Tuning a minibinder against the ribonuclease P protein

The starting design is a helical minibinder that lays its second and third helices across a helix and neighbouring strands of its target, the protein component of ribonuclease P from Bacillota.

Target sequence: MIRSEKASGRLPTLKKRAEFARVYARGKYKAGRLLVLYGLPNGRAVARFGLVVGRGVGSAVVRNRVRRRLREIFRRHRNAFKEGYDYVVVARQAAAGEGSRSLEQELLRAAKIIGVIKDAQGDRHLH

Starting binder: ESEEELEEAVDEFEEFVKKNPDFEENMRKMRSVLNRLIEAGDDKLIDRAMEIGFDYLANPEGGEQ

This is the structural model for those sequences.
Amino acid sequence: MIRSEKASGRLPTLKKRAEFARVYARGKYKAGRLLVLYGLPNGRAVARFGLVVGRGVGSAVVRNRVRRRLREIFRRHRNAFKEGYDYVVVARQAAAGEGSRSLEQELLRAAKIIGVIKDAQGDRHLH
Amino acid sequence: ESEEELEEAVDEFEEFVKKNPDFEENMRKMRSVLNRLIEAGDDKLIDRAMEIGFDYLANPEGGEQ
């Protein structure tokens, strides 16, 4: 699958089986109706993102659509996630019937619950 | 831990999550098995266990609604 990038905004991704396995085994997680979000400190300077859309979600066409939506949501909100974590989102079966807004809302809610959303820059300064 | 013991653990995990409705208990069992496999470096069983776990998470009955 060729991944086209915006001019300079390529999403860093997990590639290796072992990386997914460690996040799955050891990461903080929050499960919702549409997805499960994991986060694990990675010892790097940057955040990295992985997507899992298993056979239980639907046909290949459906799975690719869900995968594309989740990737777009991660890309859009990349800067809101704390650096230095590996993130994995696992799509659940209910995701197949949902639009991008519902997935986005649940992903961000899960991220807030597990504490991986950055604090507002200059929060004390602006308030 | 021997290959046979690890494979049995994966088999037990697969059957356990099919019968048990408690999401948090299933997550704990899943993570325990996976950590044993990671420490053993058993890539084949890691792949198998992850597929079982991801299928579980994808199912309507797996975890929070």
């Amino acid at each position: 699958m060729i991944r086209s990038e915006k001019a300079s905004g390529r999403l860093p991704t997990l590639k290796k089986r072992a990386e997914f396995a460690r996040v799955y085994a050891r990461g903080k997680y929050k499960a919702g109706r549409l997805l499960v979000l994991y986060g694990l400190p990675n010892g790097r300077a940057v955040a990295r993102f992985g997507l899992v859309v298993g056979r239980g979600v639907g046909s290949a066409v459906v799975r690719n659509r869900v995968r594309r939506r989740l990737r777009e949501i991660f890309r859009r909100h990349r800067n809101a996630f704390k650096e230095g974590y590996d993130y994995v989102v696992v799509a659940r079966q209910a995701a197949a019937g949902e639009g991008s807004r519902s997935l986005e809302q649940e992903l961000l809610r899960a991220a807030k619950i597990i504490g991986v959303i950055k604090d507002a820059q200059g929060d004390r300064h602006l308030h | 831990e021997s290959e046979e013991e690890l494979e049995e653990a994966v088999d037990e995990f697969e059957e356990f999550v099919k019968k048990n409705p408690d999401f948090e208990e299933n997550m704990r069992k899943m993570r325990s098995v996976l950590n044993r496999l990671i420490e053993a470096g058993d890539d084949k069983l890691i792949d198998r266990a992850m597929e079982i776990g991801f299928d579980y998470l994808a199912n309507p009955e797996g975890g929070e609604q």

From the binder's second helix, R31 reaches the backbone of target Y24, A25 and G27, while N35 hydrogen-bonds to target R26. Binder L34, M50, F54 and L57 gather around target Y24, and binder D47 and E51 form salt bridges with target R17 and R55.

All structures here are computed, and every effect on binding is a prediction from the modelled interface, not a measurement. Substitutions are always in the binder, and each candidate is compared with the current lead, initially the starting design.

The calculation for L57→M gives weaker binding. Leucine rests against target Y24, Y38 and V90, and its backbone hydrogen-bonds to target R92. Methionine keeps only the Y38 and V90 contacts, suggesting that a flexible, unbranched chain fills this site less well.

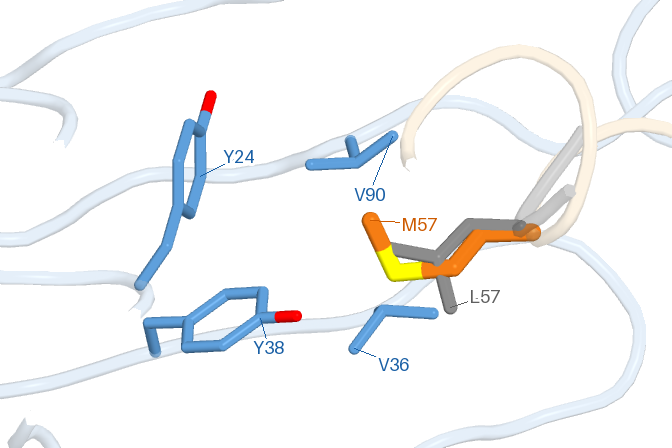
L57→M beside target Y24, V36, Y38 and V90, with the old side chain in gray, the new one in orange and target residues in blue. Dashes in these pictures mark polar contacts in a single prediction; the text follows the consensus of the predictions, so the two can differ.

Calculations indicate that N35→S disfavors complex formation. Asparagine hydrogen-bonds to target R26, whereas serine only grazes target A25. It is still polar, but probably too short to reach the arginine.

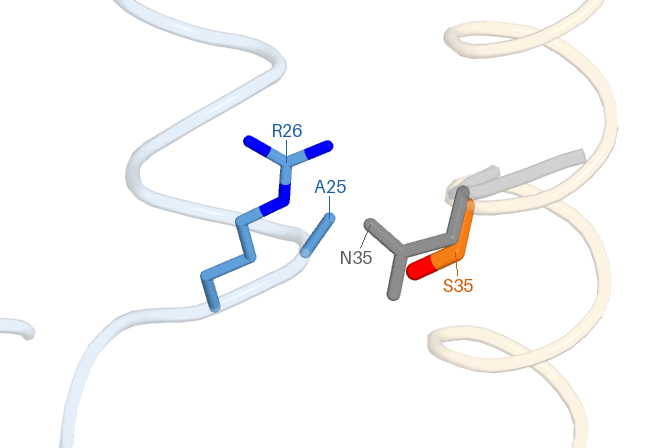
N35→S with target A25 and R26.

Against the current lead, R31→L is predicted to bind far more weakly. Besides its backbone hydrogen bonds, arginine lies against target A25, R26 and Y29. With leucine, the model finds no reliable placement for the binder. Leucine's side chain cannot donate hydrogen bonds, so an anchor has plausibly been lost.

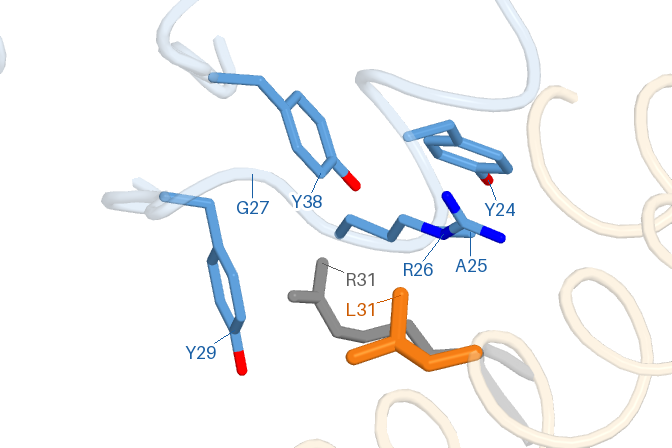
R31→L with target Y24, A25, R26, G27, Y29 and Y38.

The E24→H/M50→A/A58→F candidate is judged much worse in predicted binding. Histidine loses the hydrogen bond to target Y29, and alanine gives up methionine's packing on target F20, A21 and Y24. F58 meets target V90 but lacks the backbone hydrogen bond to target Q93, while binder L57 loses target Y38 and V90. The bulky ring may displace its neighbour, though no single substitution can be blamed.

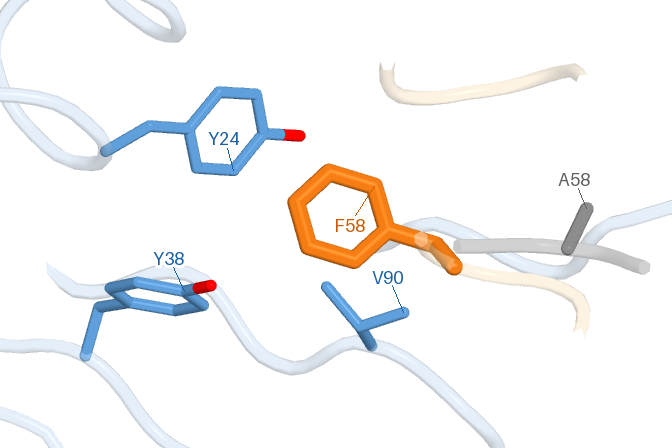
A58→F with target Y24, Y38 and V90, the old binder overlaid on the new pose.

For E51→L/L57→F/E64→Q, the computed call is worse. L51 cannot form the salt bridge with target R55, and F57 loses leucine's packing and merely brushes target R92. Position 64 has no lasting contact either way. Both the lost charge pair and the lost packing could contribute.

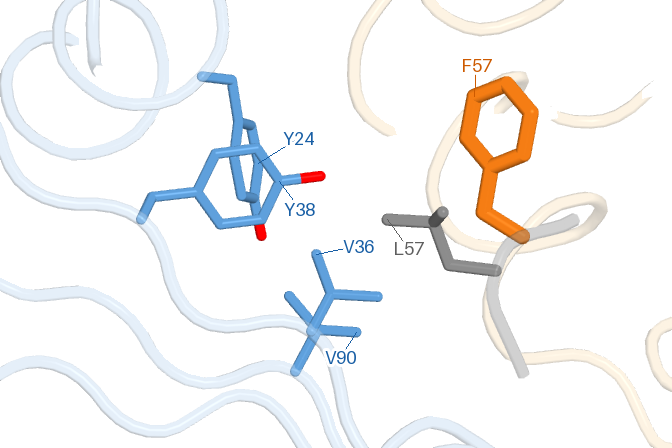
L57→F with target Y24, V36, Y38 and V90.

The calculation for E64→R gives essentially unaltered binding. Neither side chain in this tail position holds on to the target, which may be why reversing the charge matters little. The starting design remains the current lead.

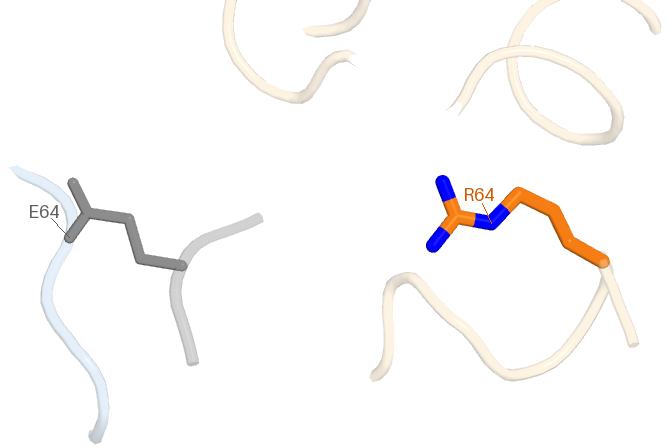
E64→R, the old binder overlaid on the new pose, with no target residue near enough to draw.

Calculations indicate that S2→T/K44→E/P60→S favors complex formation, and this candidate becomes the current lead. Positions 2 and 44 make no persistent target contact before or after. Unlike proline, S60 hydrogen-bonds to target R92 through both backbone and side chain. Further along the tail, binder E64 settles against target G32 and R33, and the backbone of binder Q65 bonds to target K30. Removing proline may free the tail to lie on the target, and E44 may suit this arginine-rich protein electrostatically, but the effects cannot be separated.

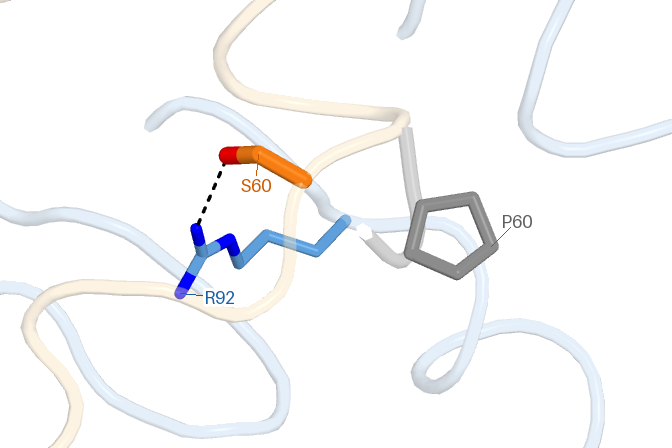
P60→S with target R92, the old binder overlaid on the new pose.

Against the current lead, F23→M/L34→F/A58→M is predicted to bind far more weakly. The local contacts survive: M23 still meets target A31, F34 still covers target A21, Y24 and A25, and M58 keeps the bond to target Q93 while adding target G54. Elsewhere, binder M30 and R31 lose their packing and backbone bond, respectively, with target Y24, and binder E39 loses a salt bridge with target R26. The larger residues at 34 and 58 may nudge the helices out of position.

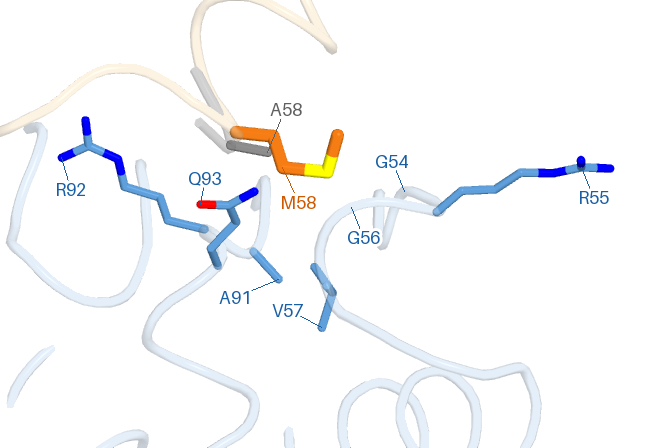
A58→M with target G54, R55, G56, V57, A91, R92 and Q93.

The M27→Q/L34→N/E64→R candidate is judged much worse in predicted binding. Q27 stays on target Y29 and adds a hydrogen bond to target Y38, but N34 hardly reaches target A21, Y24 and A25. R64 leaves target G32 and R33, and the backbone of binder G62 releases target R92. New contacts from binder F23 to target Y29 and binder E51 to target R55 do not compensate. A polar residue at 34 is one likely cost. The earlier neutral result does not clear E64→R, because it preceded these tail contacts.

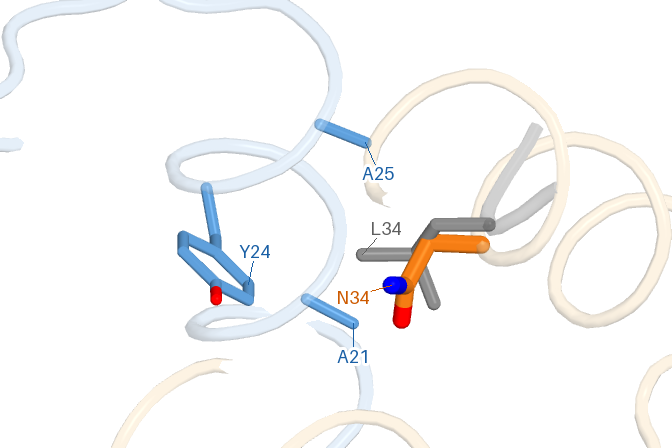
L34→N with target A21, Y24 and A25.

For L37→A, the computed call is worse. Neither residue has a stable target contact, yet binder L57 slips off target Y24, even as binder E51 pairs with target R55. The effect appears indirect, perhaps because leucine supports the packing of the binder's own helices.

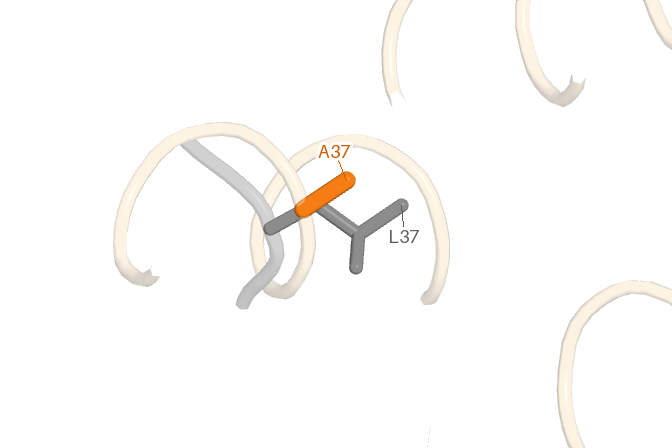
L37→A, with no target residue near enough to draw.

The calculation for F54→T gives tighter binding, making this the current lead. Phenylalanine lies against target Y24, V52 and V90. Threonine keeps V52 and hydrogen-bonds to Y24, while the bond from the backbone of binder G53 to that tyrosine disappears. A tyrosine offers a hydroxyl as well as a ring, and a polar side chain here seems worth more than the extra aromatic packing.

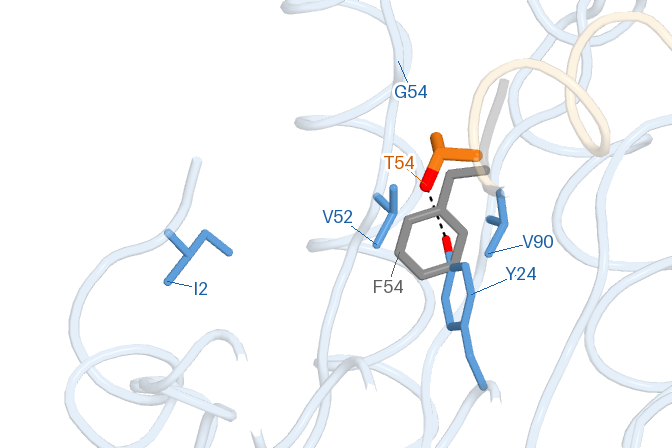
F54→T with target I2, Y24, V52, G54 and V90.

Calculations indicate that T54→E is about neutral toward complex formation, so threonine stays. Glutamate also hydrogen-bonds to target Y24, packs against it and target V52, and forms a salt bridge with target R17. However, binder D47 loses R17 and binder L57 loses Y24, alongside small gains by binder N35 and M50. The new salt bridge seems simply to replace an old one.

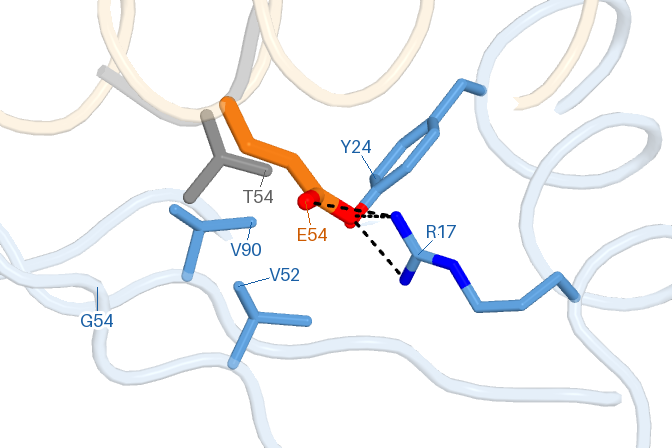
T54→E with target R17, Y24, V52, G54 and V90.

Against the current lead, L57→A is predicted to bind more weakly. Alanine retains the backbone bond to target R92 but cannot reach target Y24, Y38 or V90, and binder M27 touching Y38 does not make up for it. Together with the methionine and phenylalanine candidates, this suggests that the site selects for leucine's size and shape.

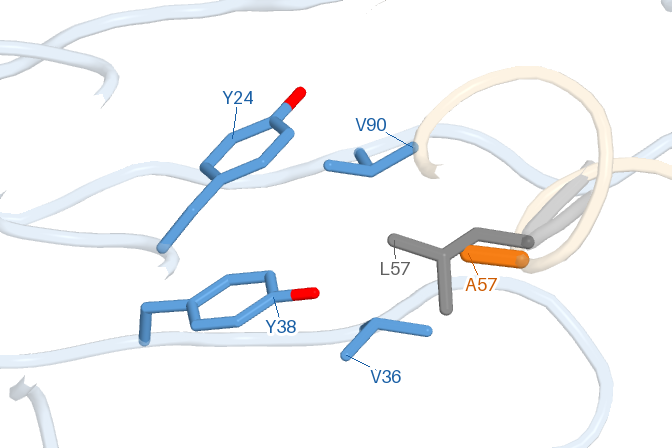
L57→A with target Y24, V36, Y38 and V90.

The R31→Q/L57→A/G63→I candidate is judged much worse in predicted binding. Glutamine still bonds to the backbone of target Y24 and G27, but loses the bond to target A25 and the packing on target R26. A57 again sheds its side-chain contacts. I63 rests on target A31, yet binder G62 and E64 let go of the target. Binder M27 and M30 gain target Y38 and binder N35 bonds to target A25, without rescuing the design. The drop exceeds that of L57→A alone, implicating Q31, I63 or both.

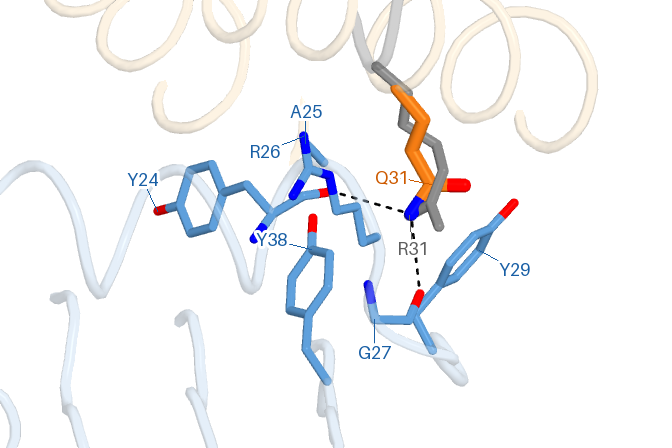
R31→Q with target Y24, A25, R26, G27, Y29 and Y38.

For E24→S/E39→F/D55→E, the computed call is no real difference, and the current lead stands. S24 drops the hydrogen bond to target Y29, F39 drops the salt bridge with target R26, and position 55 only skims target R55 either way. The lost polar contacts may contribute little, though offsetting effects are possible.

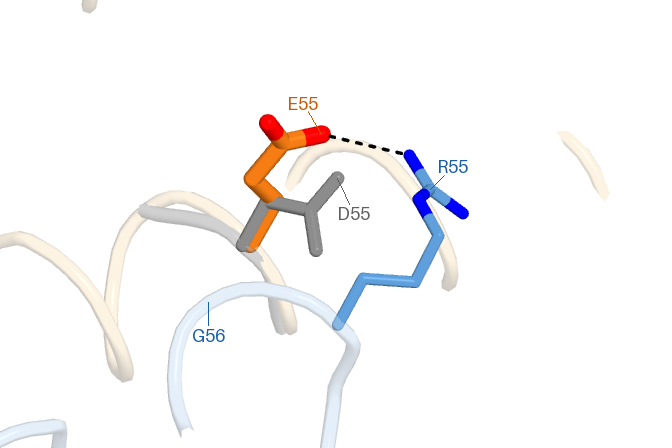
D55→E with target R55 and G56.

The calculation for F23→M/N35→Q/E61→W gives weaker binding. M23 scarcely meets target A31, while Q35 preserves the hydrogen bond to target R26. W61 leans on target R92 and binder M50 gains target R17, but the backbones of binder S60 and G62 lose R92, and binder E24 loses target Y29. Tryptophan may disturb the tail, though the smaller residue at 23 could also contribute.

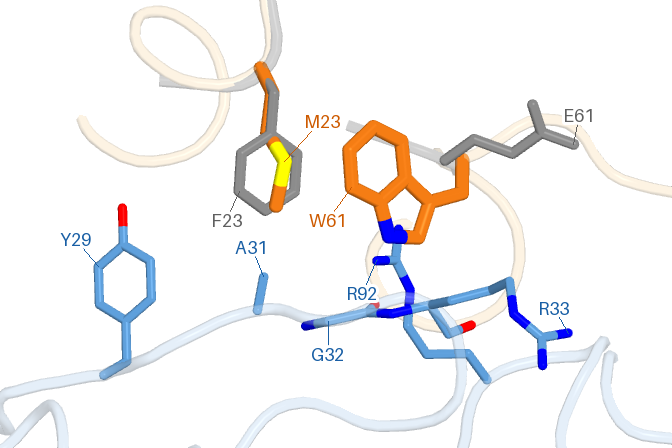
E61→W and F23→M with target Y29, A31, G32, R33 and R92.

The best design overall carries S2→T/K44→E/F54→T/P60→S. It is predicted to bind far better than the start, with a confidently modelled interface.

Final binder: ETEEELEEAVDEFEEFVKKNPDFEENMRKMRSVLNRLIEAGDDELIDRAMEIGTDYLANSEGGEQ

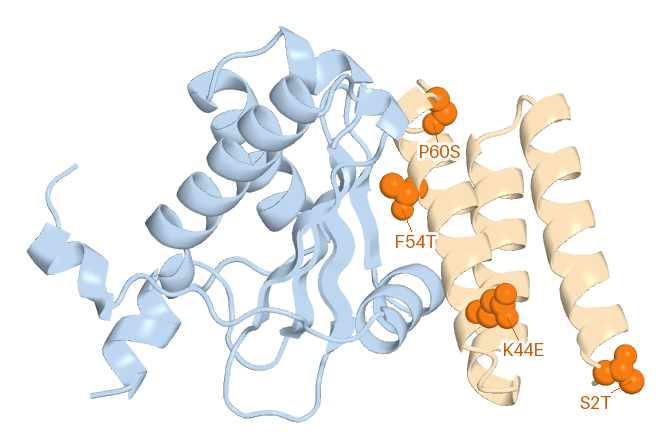
The final complex, with the target in pale blue, the binder in pale orange and side chains that differ from the start as orange spheres.

The predictions favor a binder organized around target Y24. The clearest preferences are arginine at 31 to grip the target backbone, leucine at 57 against target Y24, Y38 and V90, and a hydrogen-bonding threonine or glutamate at 54. Position 35 appears to need a polar side chain long enough to reach target R26, and L37 is worth keeping although it makes no direct contact.

With less certainty, since the evidence comes from combined substitutions, the predictions favor hydrophobic L34 and M50, a small residue at 58, and a tail with S60 that lies along target R92, G32 and R33. Acidic residues facing target R17 and R55 are retained, though an additional salt bridge partner brings no predicted gain. The changes to avoid are those that shorten the anchoring side chains, add bulk at 34 or 58, or lift the tail off the target.